Side-chain swaps in a minibinder against a Methanobrevibacter HxlR-type protein

This site on the HTH hxlR-type domain-containing protein from Methanobrevibacter posed a mixed chemical problem. Its helices and loops set hydrophobic side chains among acids, amides and lysines, so a binder had to cover greasy surface while leaving polar groups either a partner or access to water.

Target sequence: METEDICPVGDTLDLFNRKWIFCILSNIFYGAKHFKEFKELNLDISNHVLSQTLKYMVENGLISKVQDGNKTIYDLTEKGFKANKIIFELACYSLDELKYSSLEDSEKIEIKESYKKTLKLTE

Starting 63-residue binder: MNLNEMSPEELKIFIASLRPAQDDAIRDLRAKGAEVDRSHSGDLAFQMIVGHWAVKAVRKAMQ

The predicted pose of the binder on its target:
């Protein structure tokens, strides 16, 4: 029996197994909705990778693709919105425990509170 | 669901502030001992930090 068959979080890890998914979800919480905005908010992403990542996210129900006049809009589904706690906790772990851990505690608190508001986790 | 708390004008300022906010964040993080550069733009924690700085830039611009 393979380990994947009994891993309690394996299906979640499989869903989010593209490099930019959490960043794109985060961008939408900031108000981004157009391809060009995602491209500008993720400076190192190629057009091809961005296109494929958005396609994947639509196919897996994390975002929806809607036509607004001449422009395509990408918006969170309820499933995609519910990733907000996952996004927050992953970012906080990295801030506290990984390469950003040298930041002052007061600065970390400000960053986390700002992000919590963005992710709609307040109240 | 209304996920956009920024007006179209605020979002434009936020996007325009991203590059200088990223540069400021890299400089600040390096001064505090972190090993970072622009290739970390896909790092969620880095984007959280940069987003905080960019929100501050929007608030300053709207004063």

Every structure and binding outcome here was predicted by computer, not measured. The starting binder met the target with two helices, the loop between them and its N-terminal tail. Each variant was built on the current lead, the best design up to that point, and compared with it.

Variant 1. A45R seemed to leave predicted affinity far lower. This alanine in the binder's second helix had rested against target A91 and Y100, and with arginine no reliable complex emerged. A long, charged side chain probably could not fit where a methyl group had sat.

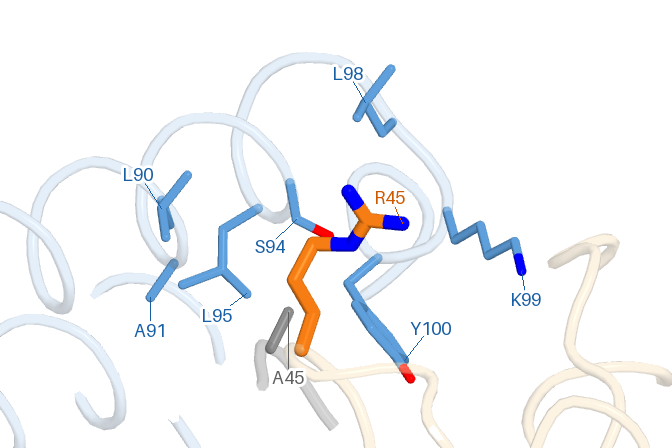
A45R, with the old side chain gray, the new one orange and target residues, including A91, L95 and Y100, blue. Dashes in these pictures mark polar contacts in a single prediction; some don't hold up in repeat predictions, and the text doesn't count them.

Variant 2. According to the prediction, L29K made the binder far worse at holding the target. The first-helix leucine had lain against target Y100 and L103, whereas the lysine variant could not be placed with confidence. The likely cost was putting a charge into a hydrophobic contact.

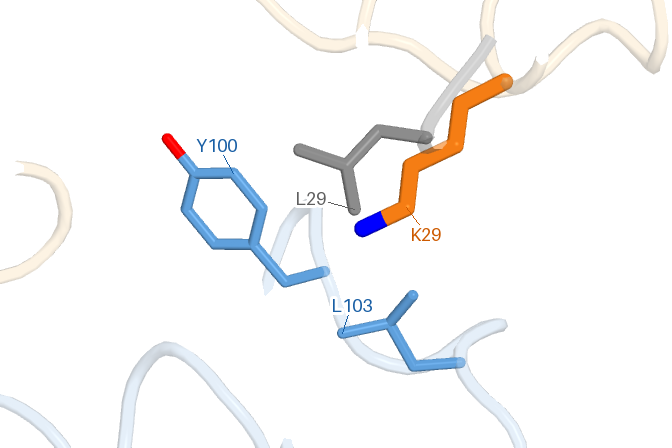
L29K laid onto the earlier pose, beside target Y100 and L103.

Variant 3. Modelling S39H+A45H suggested much poorer binding. Binder loop residue S39 had only grazed target D44, while A45 had been tucked against target A91 and Y100. No dependable pose remained. Crowding at position 45 would agree with the arginine result, but neither swap was tested alone.

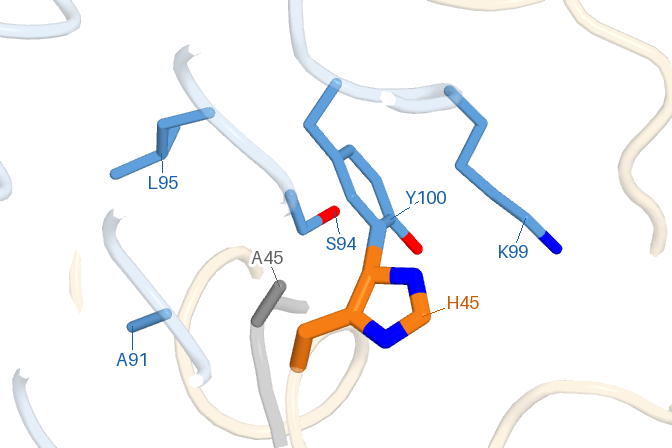
A45H among target A91, S94, L95, K99 and Y100.

Variant 4. The takeaway for E35D+R38K was that predicted binding improved greatly, and this became the current lead. In the connecting loop, E35 had hardly reached target K99, but D35 made a backbone hydrogen bond to it. Position 38 just brushed target D44 before and after. Farther away, binder L3 gained a backbone hydrogen bond with target Y30 and contacts with G31 and A32. A like-charge approach between binder D28 and target E107 disappeared, as did binder K32's hydrogen bond to target S102. Both swaps preserved charge, so subtle reseating may explain the gain, and neither can take sole credit.

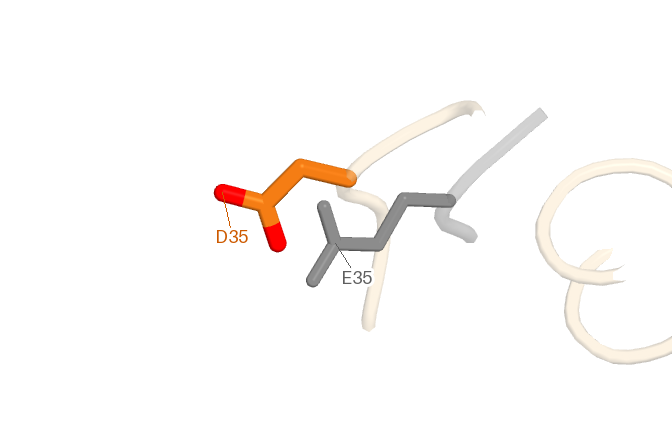
E35D, with no target residue near enough to be drawn.

Variant 5. The modelled interaction of Q22V+A45W lost a great deal of strength against the current lead. First-helix Q22 had touched target L43, and binder A45 had touched target Y100. The variant found no convincing placement. Bulk at position 45 was again the suspect, though losing the glutamine could have contributed.

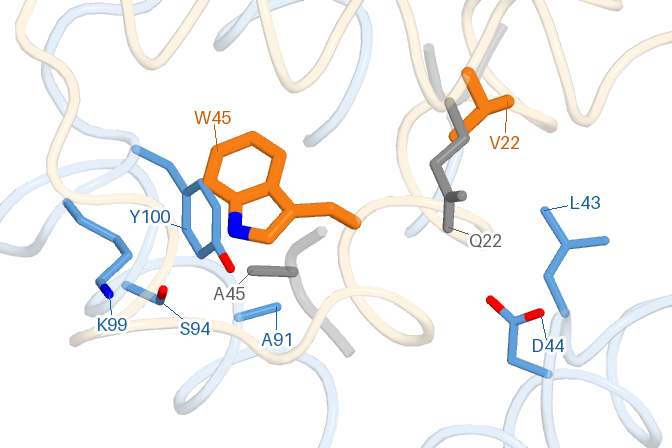
Q22V+A45W laid onto the earlier pose, near target L43, D44, A91 and Y100.

Variant 6. D43K appeared to leave computed affinity far lower. The loop aspartate had leaned on target Y100 and hydrogen-bonded to it, and with lysine the pose became uncertain. Lysine cannot accept a hydrogen bond as a carboxylate does, and it may also have repelled target K99.

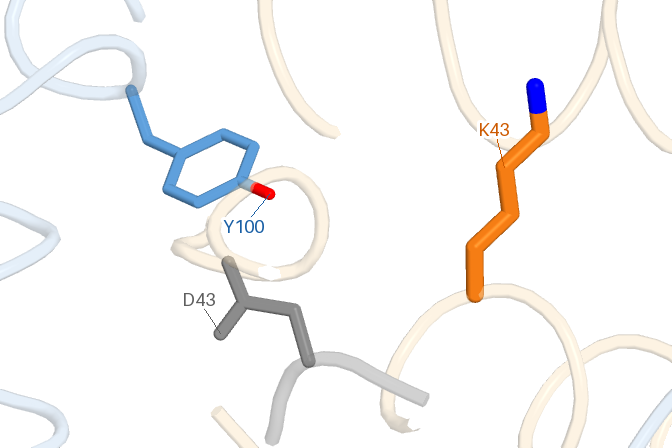
D43K laid onto the earlier pose, next to target Y100.

Variant 7. The prediction had S41W holding the target far less well. The loop serine's hydrogen bond to the backbone of target L43 gave way to a tryptophan contact with target W20. Polar links to target K99, E107 and E110 also vanished, suggesting that the large ring disturbed the fit well beyond its own position.

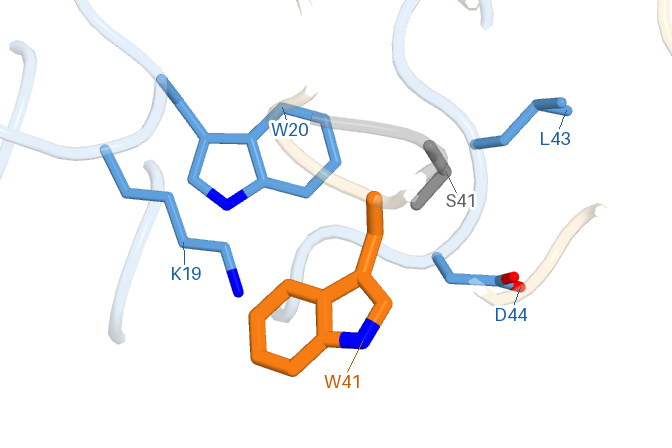
S41W with target K19, W20, L43 and D44.

Variant 8. Calculations on L3V pointed to poorer binding. The tail leucine had contacted target Y30, G31, A32 and L41, pairing its backbone with that of Y30. Valine instead lay against target F29 and F81, with a backbone hydrogen bond to K120. The shorter, beta-branched side chain apparently could not keep the tail in place.

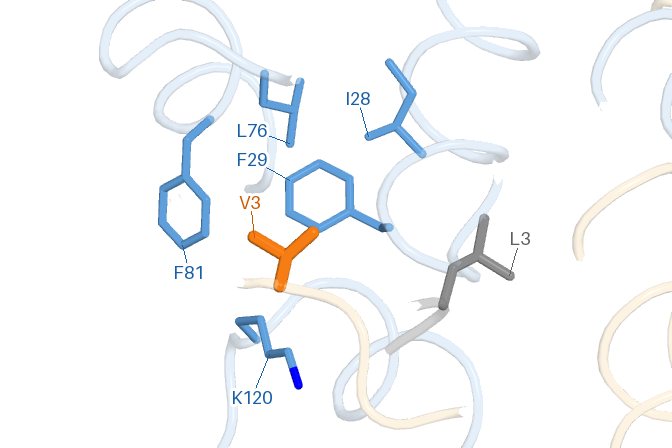
L3V, with the old binder laid onto the new pose, near target F29, F81 and K120.

Variant 9. With L44H, the predicted interaction fell far below that of the current lead. This second-helix leucine had nestled against target F22, C23 and I87, and histidine left no trustworthy pose. A polar ring was presumably a poor match for so hydrophobic a patch.

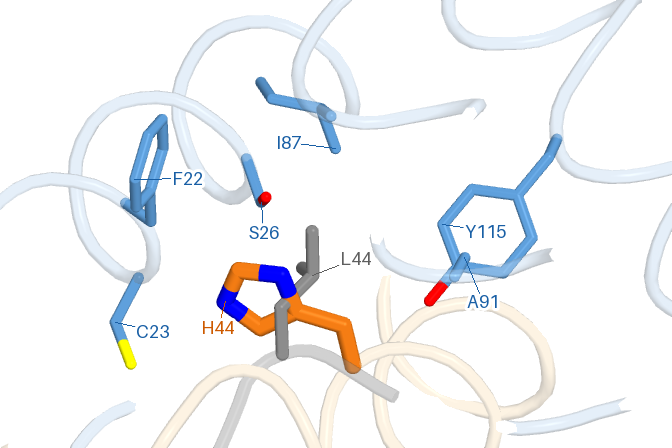
L44H among target F22, C23, S26, I87, A91 and Y115.

Variant 10. For L18K+S41N, the upshot was that computed binding deteriorated. First-helix L18 had covered target L41 and L43, while lysine kept only L41, adding a hydrogen bond to its backbone. Binder N41 preserved serine's bond to the target L43 backbone, but binder L3 came away from target Y30 and G31. Reduced hydrophobic contact was a plausible cause, although the two swaps could not be separated.

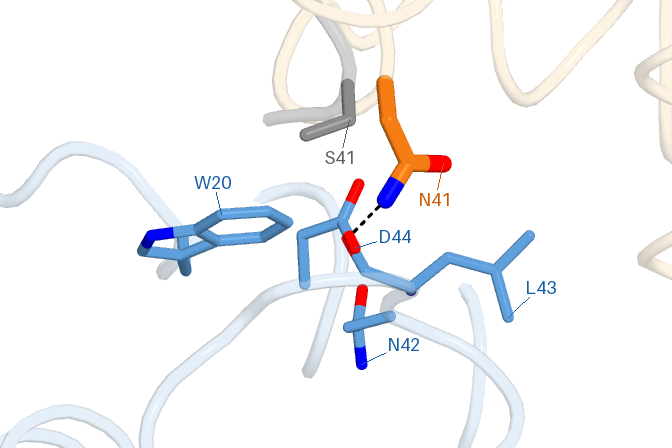
S41N beside target W20, N42, L43 and D44.

Variant 11. S39A+L44Y seemed to leave expected affinity far lower. Position 39 stayed at the fringe of target K19. Tyrosine kept leucine's contacts, reached target A91 and hydrogen-bonded to target S26, yet binder Q47 lost its hydrogen bonds to target N27 and the L41 backbone. The larger ring may have made its extra contacts at the expense of that neighbouring polar network.

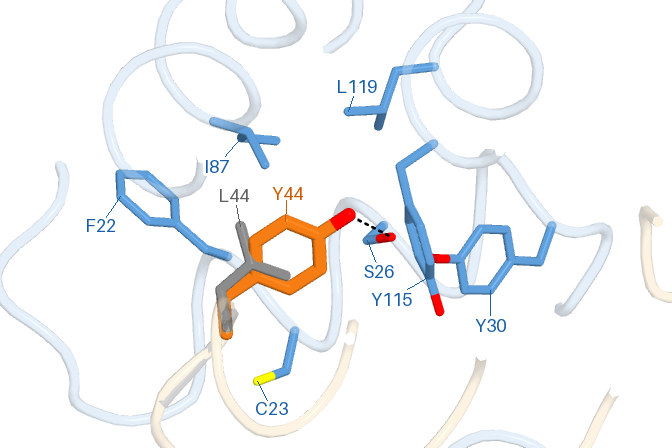
L44Y with target residues including F22, C23, S26 and I87.

Variant 12. According to the model, F14Y+H40F made the binder worse at holding the target. First-helix position 14 moved from target L41 to Y30. In the loop, phenylalanine touched target K99 and Y100 but could not reproduce histidine's hydrogen bond to K99. Binder K56 also lost its salt bridge to target E107. Either swap might have been responsible.

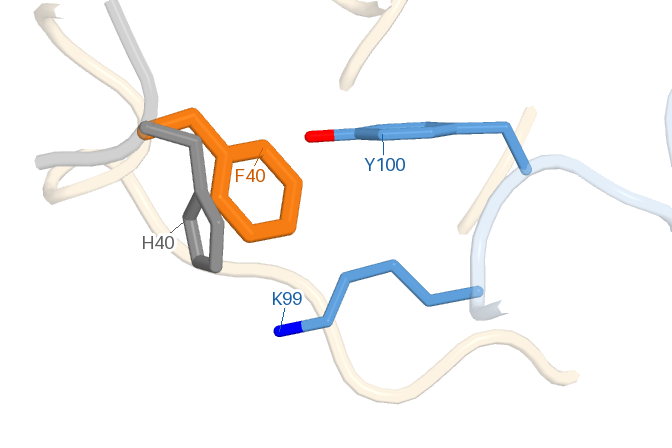
H40F next to target K99 and Y100.

Variant 13. Modelling F46Y indicated much poorer binding. Both rings at this second-helix position sat against target Y100, so the local contacts did not explain the drop. Elsewhere, binder L3 left target G31 and A32, and binder D35 lost its bond to target K99, hinting that the added hydroxyl altered the seating.

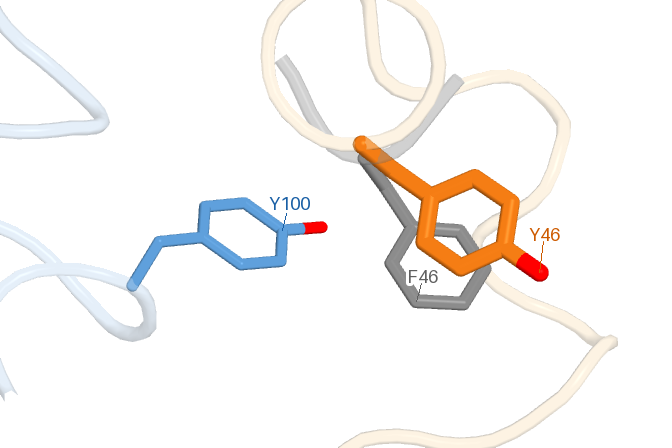
F46Y beside target Y100.

Variant 14. The takeaway for L18A was that predicted binding deteriorated sharply. Alanine scarcely reached target L41 and gave up L43, and binder L3 again slipped off target Y30 and G31. This single swap suggested that leucine's hydrophobic bulk was needed to span the two target leucines.

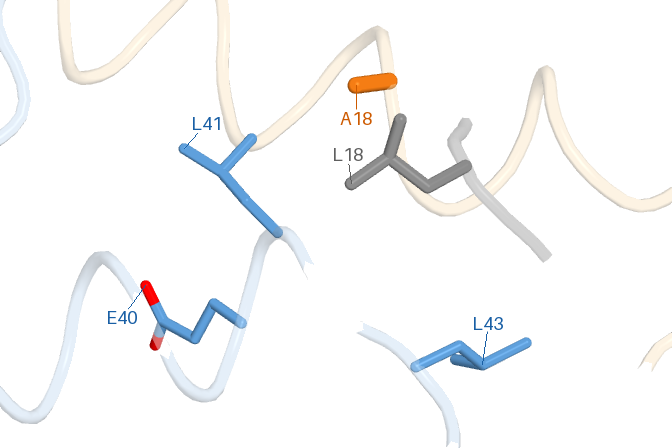
L18A with target E40, L41 and L43.

Variant 15. The computed interaction of L18R+I49V was far weaker than that of the current lead. Arginine abandoned target L41 and L43 and only skimmed E40. In the second helix, valine kept target Y100 but traded L95 and L103 for I111, and the pose shifted. Both swaps plausibly loosened hydrophobic anchors, in unknown proportions.

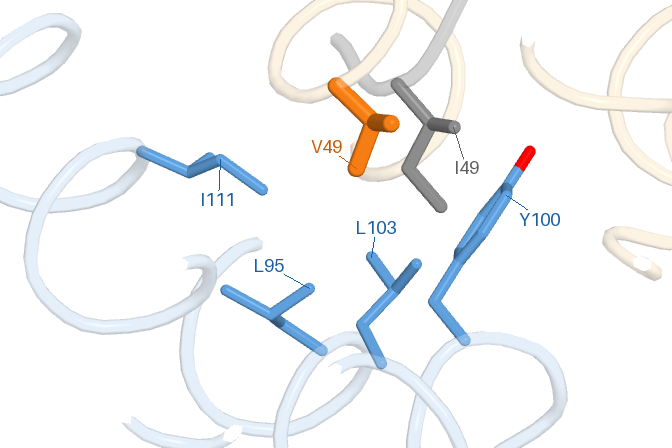
I49V among target L95, Y100, L103 and I111.

Variant 16. I15R appeared to leave predicted affinity higher, and it was kept. The first-helix isoleucine had merely rested against target E40, whereas arginine formed a salt bridge with it. Giving that acid a charged partner probably helped. Binder L44 and A45 also gained contacts with target A91 and L95, respectively.

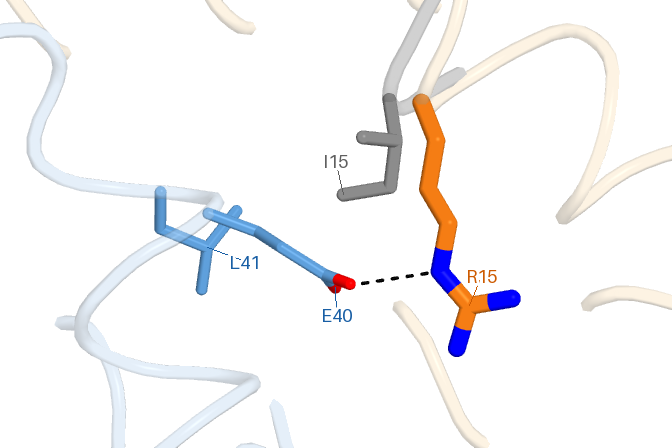
I15R beside target E40 and L41.

The best design overall was I15R+E35D+R38K, with a confidently modelled interface and far better predicted binding than the start.

Final sequence: MNLNEMSPEELKIFRASLRPAQDDAIRDLRAKGADVDKSHSGDLAFQMIVGHWAVKAVRKAMQ

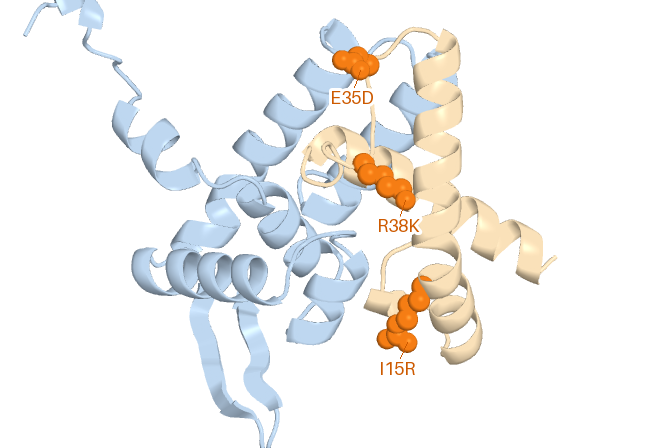
The final complex, with the target pale blue, the binder pale orange and the side chains changed by I15R+E35D+R38K as orange spheres.

For this target, the predictions favored a closely fitted hydrophobic core. That meant leucine at binder position 44 against target F22, I87 and A91, and leucine at 18 across target L41 and L43. Binder L29, a small A45, F46 and I49 surrounded target Y100, while leucine at 3 held the tail by target Y30.

Around that core, they favored matched polar groups: arginine at 15 for target E40, aspartate at 43 for target Y100, a small hydrogen-bonding residue at 41 for the target L43 backbone, and binder D35 with K38 as a pair. Binder Q47 bonded to target N27 and N42, though it was never varied. The predictions argued against bulk at 45, a large ring at 41, charge reversal at 43, a hydroxyl on F46, and shortening the hydrophobic anchors or making them polar.